Biochemist: The target is a phage tail protein, or possibly one domain of it, and the binder is a nanobody.

Target sequence: MSKKPKTFKTLSLNTLPKVTAASLVEVVEVPEFGEGMTVNARPLTVEYHSLLGMYLAMMGVDANQNGGQPPKHAAAAYQAMNAALGSYDDDGNLVFGVTPDEAIVRVRSLPAQYGPAIRRISAVVTRLTGNNNPQRSVEEAEKN

Starting nanobody: EVQLVESGGGLVQAGGSLRLSCVASGITLKDSIIAWYRQPPGNERDWVATIYHSYEAPADSVKGRFTVSRDNAKNTLYLQMNSLEPEDTATYYCWDFLNEIWGQGTLVTVSS

Structure prediction before any mutation:
């Protein structure tokens, strides 16, 4: 017992990060929607990340039912989902819809001229979601 | 230019384990969606697993036996295959979802 660290800290409600913290939000310019237009990109929430993960799993299942061919346009669908679920206005509301499902449908229905904005937002949301992504196992982390 | 290079394939007896590697260049794996596929001899490709950040979705046929992981410092994805069976014999490919790029493949043969 004396050799184990006893300095662990307990997470509390008061120490949870704010969703608007600067390290969790990045402004993305979207001039395709008008000069000077921006959105606030955020990492996907636990729920939205899980929803995207389920979609990615479904695409793998569909590939197996289609001769092992990855679905066409899957990258565009992924990018649309990221932009839909990770774009917020200054009031903390989703930009592209009132609900997540509405936002996804709206982004996927946008005219092609908006595609570059959607890809730009998606890249930022992906990077923010991956920050602090675990890249080493717990057993590799020998703590002092 | 995006490239994926698989390695680690070989001959292994049933019940054994093997770890495959997929080394990427031209992309950053931390921000990528990579999938493992396999093609048994004389058959079509099968999806094996997808990894996206910490999310992993294995196909039902390998769930509980195969695990995907990555080493971002080496820009390398791993497929740990345990409890191998002869039906796992295949050429294994990694596939980059966003760029739609395949690796060259690495052959795994599981003998009884």
């Amino acid at each position: 017992m004396s050799k184990k660290p006893k300095t662990f800290k307990t997470l509390s409600l008061n120490t949870l990060p704010k969703v608007t913290a600067a390290s969790l939000v990045e402004v993305v310019e979207v001039p395709e929607f008008g000069e000077g237009m921006t959105v606030n990109a955020r990492p996907l929430t636990v729920e939205y990340h899980s929803l995207l993960g389920m979609y990615l799993a479904m695409m793998g299942v569909d590939a197996n039912q289609n001769g092992g061919q990855p679905p066409k346009h899957a990258a565009a669908a992924y990018q649309a989902m990221n932009a839909a679920l990770g774009s917020y206005d200054d009031d903390g509301n989703l930009v592209f819809g009132v609900t997540p499902d509405e936002a996804i449908v709206r982004v996927r229905s946008l005219p092609a001229q908006y595609g570059p904005a959607i890809r730009r937002i998606s890249a930022v949301v992906t990077r923010l979601t991956g920050n602090n992504n675990p890249q080493r196992s717990v057993e590799e982390a020998e703590k002092n | 230019e995006v490239q994926l290079v698989e390695s680690g394939g070989g001959l292994v007896q049933a019940g054994g384990s093997l770890r495959l590697s997929c080394v990427a260049s031209g992309i950053t794996l931390k921000d990528s969606i990579i999938a493992w596929y396999r093609q048994p001899p004389g058959n079509e490709r099968d999806w094996v697993a997808t990894i996206y950040h910490s999310y992993e979705a294995p196909a039902d046929s390998v769930k509980g036996r195969f695990t995907v992981s990555r080493d971002n410092a080496k820009n390398t994805l791993y497929l740990q295959m345990n409890s191998l069976e002869p039906e796992d014999t295949a050429t294994y490919y990694c596939w980059d979802f966003l760029n739609e790029i395949w690796g060259q493949g690495t052959l795994v043969t599981v003998s009884s």

Where is the site?

Structural biologist: It is mostly helical, running from the target's Pro70 loop across Leu56 and Tyr78 to His49 and the stretch around Thr126. All structures and outcomes here are computed, not measured. Numbering is sequential along each chain, with no antibody scheme.

Biochemist: The first trial puts glutamate in place of Asp31, in the nanobody's CDR1 loop. What happens?

Structural biologist: It ranks about the same, so the starting nanobody remains the working design. Either acid only grazes target Thr126 and Arg127.

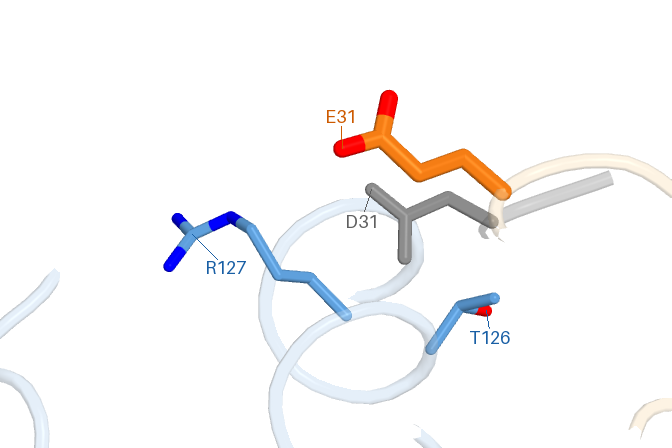
Glutamate (orange) in place of Asp31 (gray), with target Thr126 and Arg127 (blue). Throughout, dashed lines are the polar contacts of just the one model drawn; some don't hold up in repeat predictions, and the text doesn't count them.

Biochemist: And isoleucine in place of Asp31?

Structural biologist: That ranks worse. No reliable pose emerges, so contacts cannot explain why.

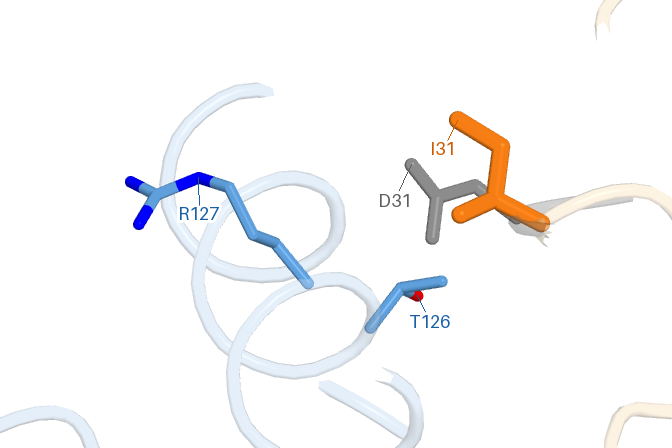
Isoleucine in place of Asp31, with target Thr126 and Arg127.

Biochemist: In CDR2, what about phenylalanine in place of His53?

Structural biologist: The predicted effect is neutral, and histidine stays. Phenylalanine gives up hydrogen bonds to the target backbone at Thr126 and Gly130, but keeps the packing there and reaches target His49, which may compensate.

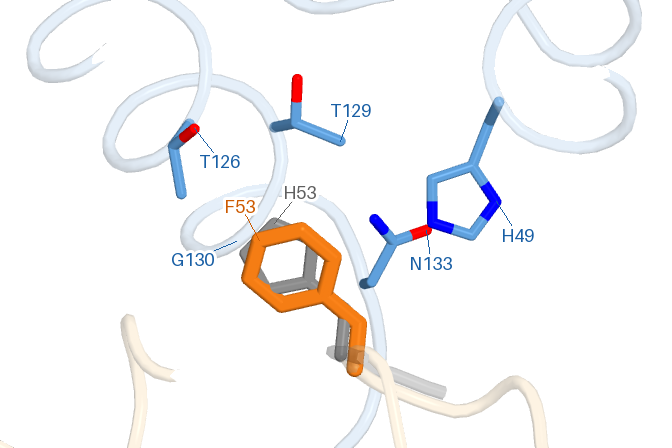
Phenylalanine in place of His53, with target His49, Thr126, Thr129 and Gly130.

Biochemist: In CDR3, methionine in place of Phe97?

Structural biologist: The modelled interaction gets stronger, and the edit joins the working design. Methionine lies against target Leu56, Met59, Ala74 and Tyr78, as the ring does, but leaves Ala75. With no new partners, the gain may come from a flexible chain fitting this hydrophobic patch more comfortably.

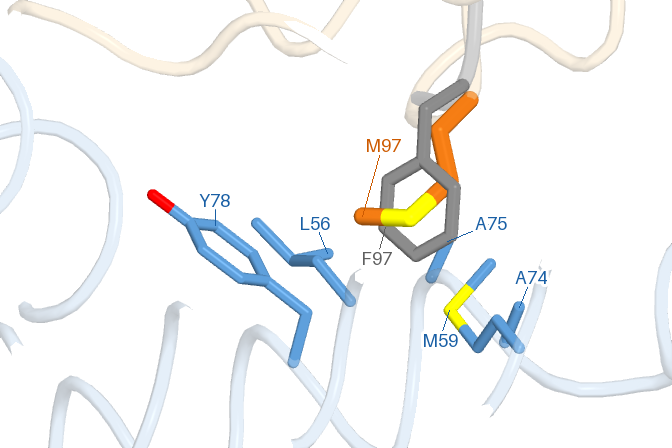
Methionine in place of Phe97, with target Leu56, Met59, Ala74 and Tyr78.

Biochemist: What does glutamate in place of Tyr52 do in CDR2?

Structural biologist: It scores level with the working design and is not kept. Tyrosine rests against target His49, Leu52, Leu56 and Tyr78. Glutamate loses Leu52 but hydrogen-bonds to His49 and Tyr78, apparently an even trade.

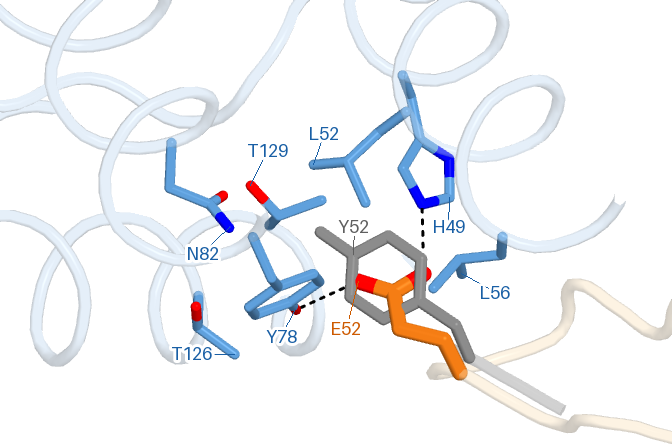
Glutamate in place of Tyr52, with target His49, Leu52, Leu56 and Tyr78.

Biochemist: Threonine in place of Ile33, in CDR1?

Structural biologist: The predicted effect is negative. Isoleucine spans target Leu56 and Tyr78, whereas the smaller, polar threonine reaches only Leu56. The binder's Leu98 also loses Tyr78, so poorer cover of that ring may be the cost, despite new contacts elsewhere.

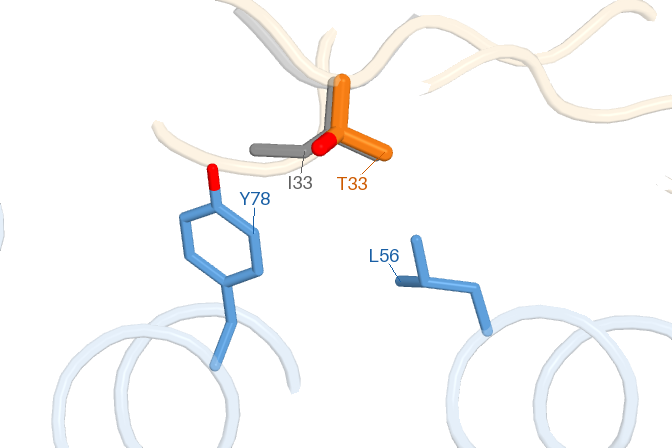
Threonine in place of Ile33, with target Leu56 and Tyr78.

Biochemist: How does lysine in place of Tyr52 fare?

Structural biologist: It ranks far worse. There is no trustworthy pose to inspect, though a positive charge may be poorly tolerated where tyrosine meets target His49 and the neighbouring leucines.

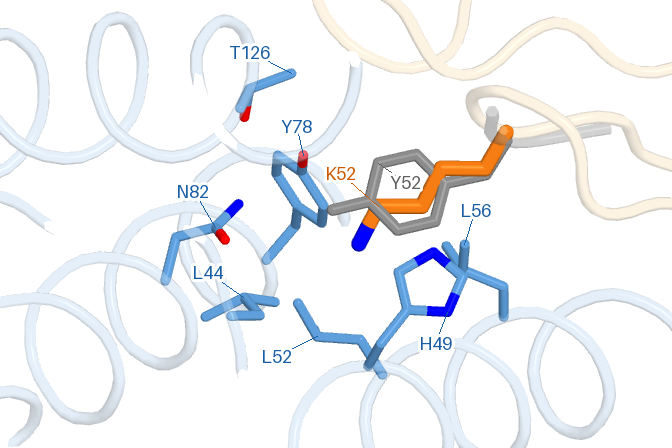
Lysine in place of Tyr52, laid onto the earlier design's pose, with target His49, Leu52, Leu56 and Tyr78.

Biochemist: And serine in place of Leu98, in CDR3?

Structural biologist: That scores below the working design. Leucine covers target Ala75 and Tyr78, while serine merely brushes Ala75. The binder's Met97 picks up Ala75, but that seems not to replace the lost hydrophobic packing.

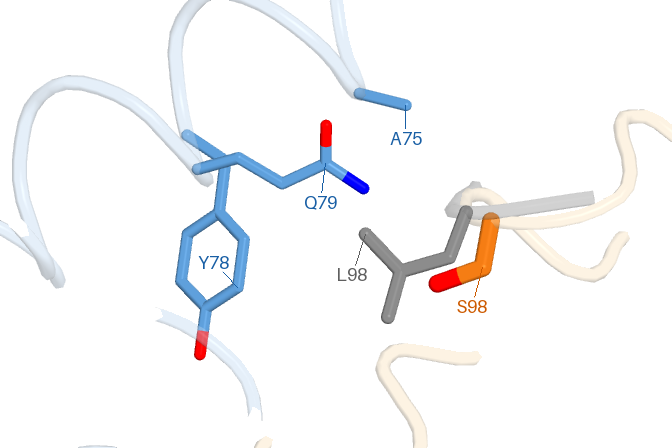
Serine in place of Leu98, with target Ala75, Tyr78 and Gln79.

Biochemist: What about tyrosine in place of Lys30, in CDR1?

Structural biologist: The modelled interaction gets weaker. Lysine's hydrogen bond to target Asn131 gives way to a ring resting on Gly130. This polar edge may prefer a flexible, charged side chain.

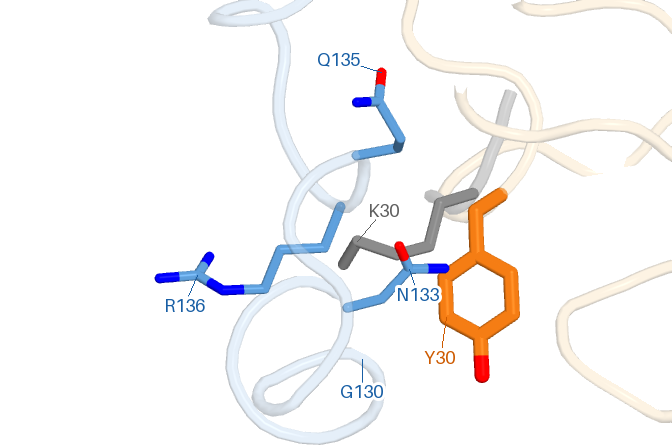
Tyrosine in place of Lys30, with the old binder laid onto the new pose near target Gly130, Asn133, Gln135 and Arg136.

Biochemist: With Met97 present, what does isoleucine in place of Asp31 do?

Structural biologist: It ranks worse here too. Aspartate now lies against target Arg127, while isoleucine only skims Thr126. Losing a negative charge beside the arginine is a plausible cause.

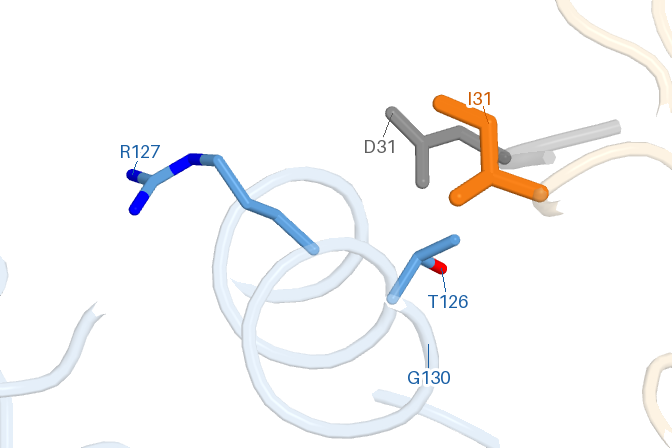
Isoleucine in place of Asp31, with target Thr126, Arg127 and Gly130.

Biochemist: And tyrosine in place of the binder's Ala57, in CDR2?

Structural biologist: This scores above the working design and is carried forward. Alanine touches only the target's own Ala57, whereas tyrosine extends along that helix to Gly53 and Leu56. Its broad ring probably covers the surface better, even though binder Ile33 and Tyr55 give up contacts there.

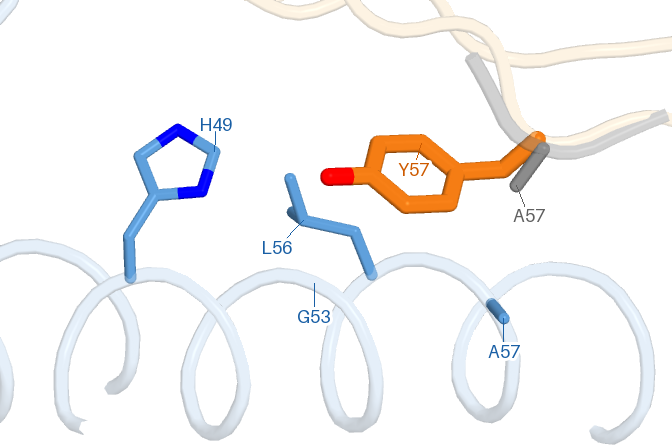
Tyrosine in place of binder Ala57, with target His49, Gly53, Leu56 and Ala57.

Biochemist: Valine in place of Tyr52?

Structural biologist: The predicted effect is negative. Valine keeps target Leu56 but loses His49, Leu52 and Tyr78, so it appears too short to fill the space.

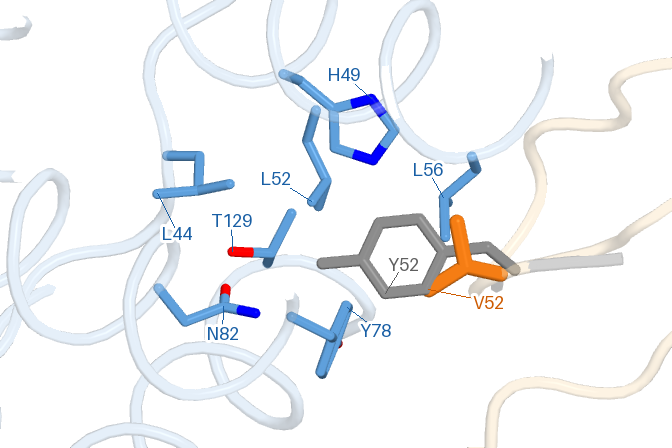
Valine in place of Tyr52, with target His49, Leu52, Leu56 and Tyr78.

Biochemist: What happens with arginine in place of Tyr57?

Structural biologist: It ranks worse. Arginine touches target Ala57 but misses Gly53 and Leu56, suggesting that length cannot substitute for an aromatic face against this helix.

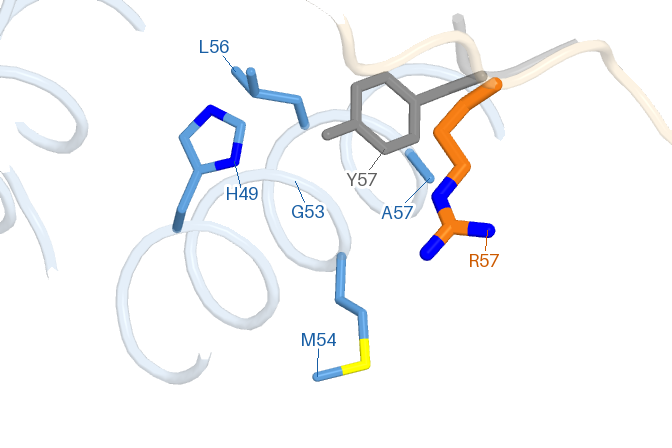
Arginine in place of Tyr57, with target Gly53, Leu56 and Ala57.

Biochemist: And isoleucine in place of Asp31, now alongside Tyr57?

Structural biologist: Again it scores below the working design. This time both side chains contact target Arg127, which points to charge or polarity mattering more than simple contact.

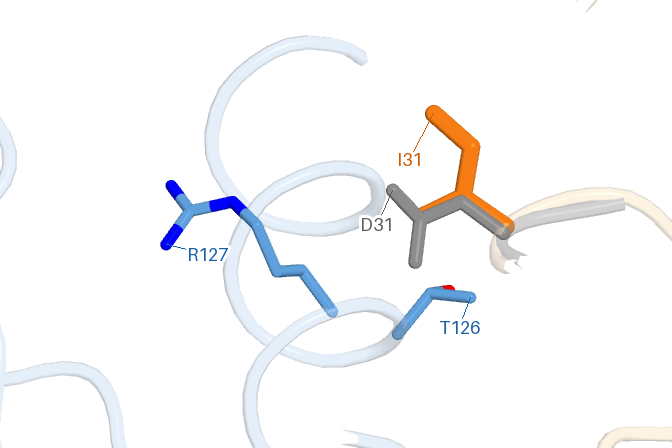
Isoleucine in place of Asp31, with target Thr126 and Arg127.

Biochemist: Arginine in place of Lys30?

Structural biologist: The ranking is essentially unchanged, so lysine stays. Here lysine only brushes target Arg127, Gly130 and Asn131, and arginine just Gly130. Either long, basic side chain seems acceptable.

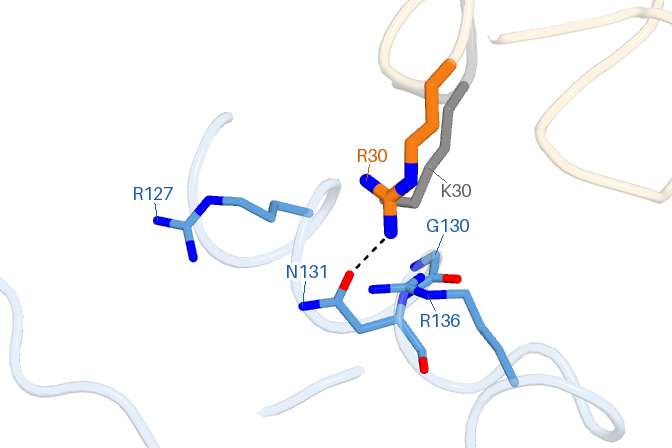
Arginine in place of Lys30, with target Arg127, Gly130 and Asn131.

Biochemist: And glutamate in place of Tyr52, now alongside Tyr57?

Structural biologist: It ranks better and enters the working design. Glutamate gives up target Tyr78 but keeps His49, Leu52 and Leu56, adding a hydrogen bond to His49. Binder His53 also gains one to the backbone of target Gly130. Only Tyr57 distinguishes this from the earlier neutral trial, so the benefit seems to depend on that neighbour.

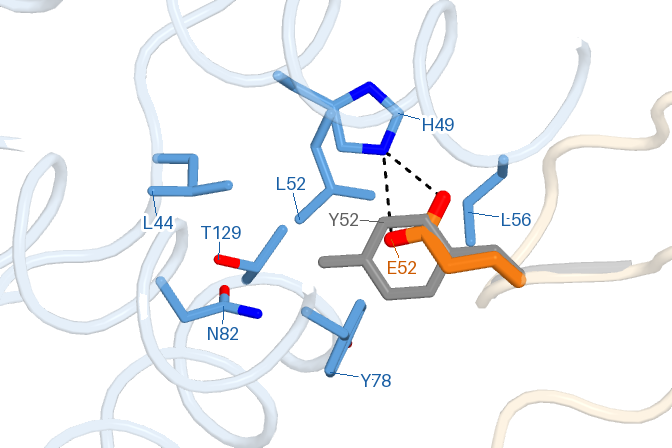
Glutamate in place of Tyr52, with target His49, Leu52, Leu56 and Tyr78.

Biochemist: What about leucine in place of Tyr55, in CDR2?

Structural biologist: The modelled interaction gets weaker. Both residues contact target His49, so the cause may be indirect. Binder Glu52 gains target Tyr78, but binder Leu98 loses it, and His53 loses its hydrogen bond to target Gly130.

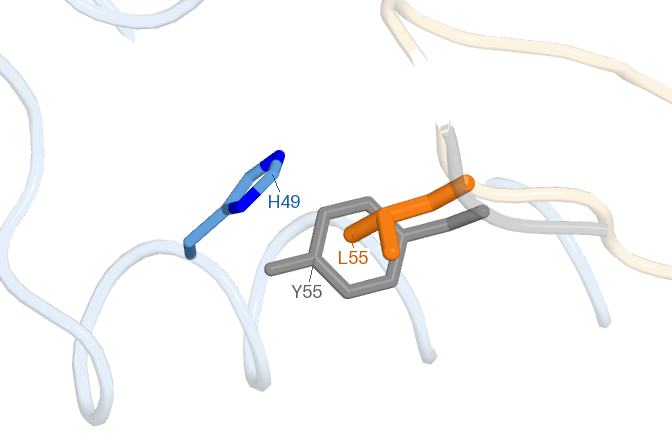
Leucine in place of Tyr55, with target His49.

Biochemist: And tyrosine in place of Trp95, in CDR3?

Structural biologist: That ranks worse. Tryptophan bridges target Met59 and Pro70, while the smaller ring reaches only Pro70. Binder His53 also loses its bond to target Gly130, and either loss could contribute.

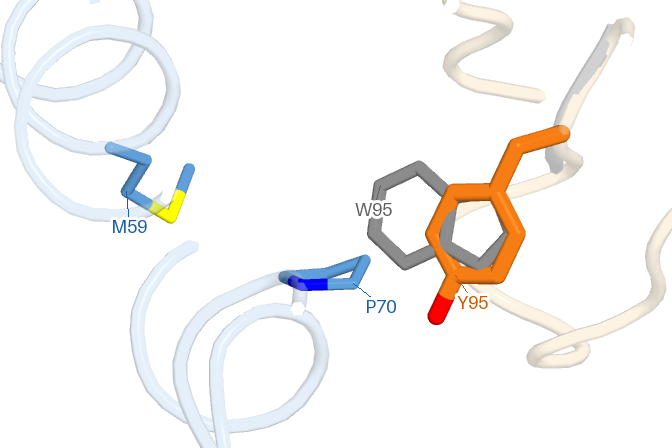
Tyrosine in place of Trp95, with target Met59 and Pro70.

Biochemist: Which design is best overall?

Structural biologist: The one with methionine in place of Phe97, tyrosine in place of Ala57 and glutamate in place of Tyr52. It ranks far better than the start, and its interface is predicted with confidence.

Its sequence: EVQLVESGGGLVQAGGSLRLSCVASGITLKDSIIAWYRQPPGNERDWVATIEHSYEYPADSVKGRFTVSRDNAKNTLYLQMNSLEPEDTATYYCWDMLNEIWGQGTLVTVSS

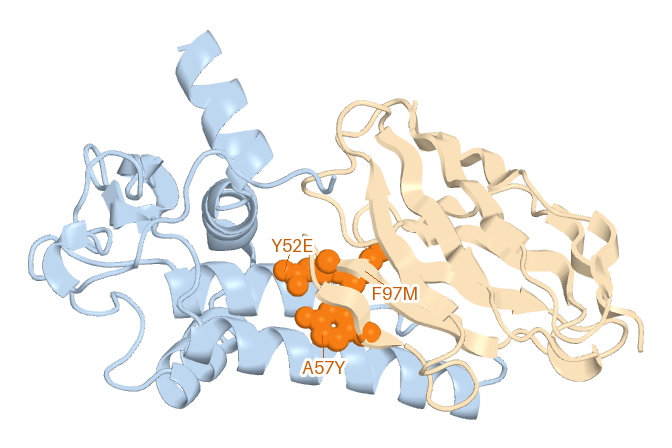
The whole final complex, with the target pale blue, the binder pale orange, and the changed side chains Glu52, Tyr57 and Met97 as orange spheres.

Biochemist: So what does this target want from a binder?

Structural biologist: The predictions favor hydrophobic cover over the target's Leu56, Met59 and Tyr78 patch, supplied by the binder's flexible Met97, nonpolar Ile33 and Leu98, and large Trp95. In CDR2 they favor tyrosines at 55 and 57 and, once Tyr57 is present, Glu52 hydrogen-bonding to target His49. Binder position 53 accepts histidine or phenylalanine.

At the edge, they favor an acid at binder position 31, near target Arg127, and lysine or arginine at 30. Framework residues Tyr37, Glu44, Arg45, Trp47 and Trp102 meet the target between Gly60 and Pro70, though no trial tests them.

On the binder, the predictions argue against smaller side chains at 33, 55, 95 and 98, tyrosine at 30, isoleucine at 31, arginine at 57, and valine or, above all, lysine at 52.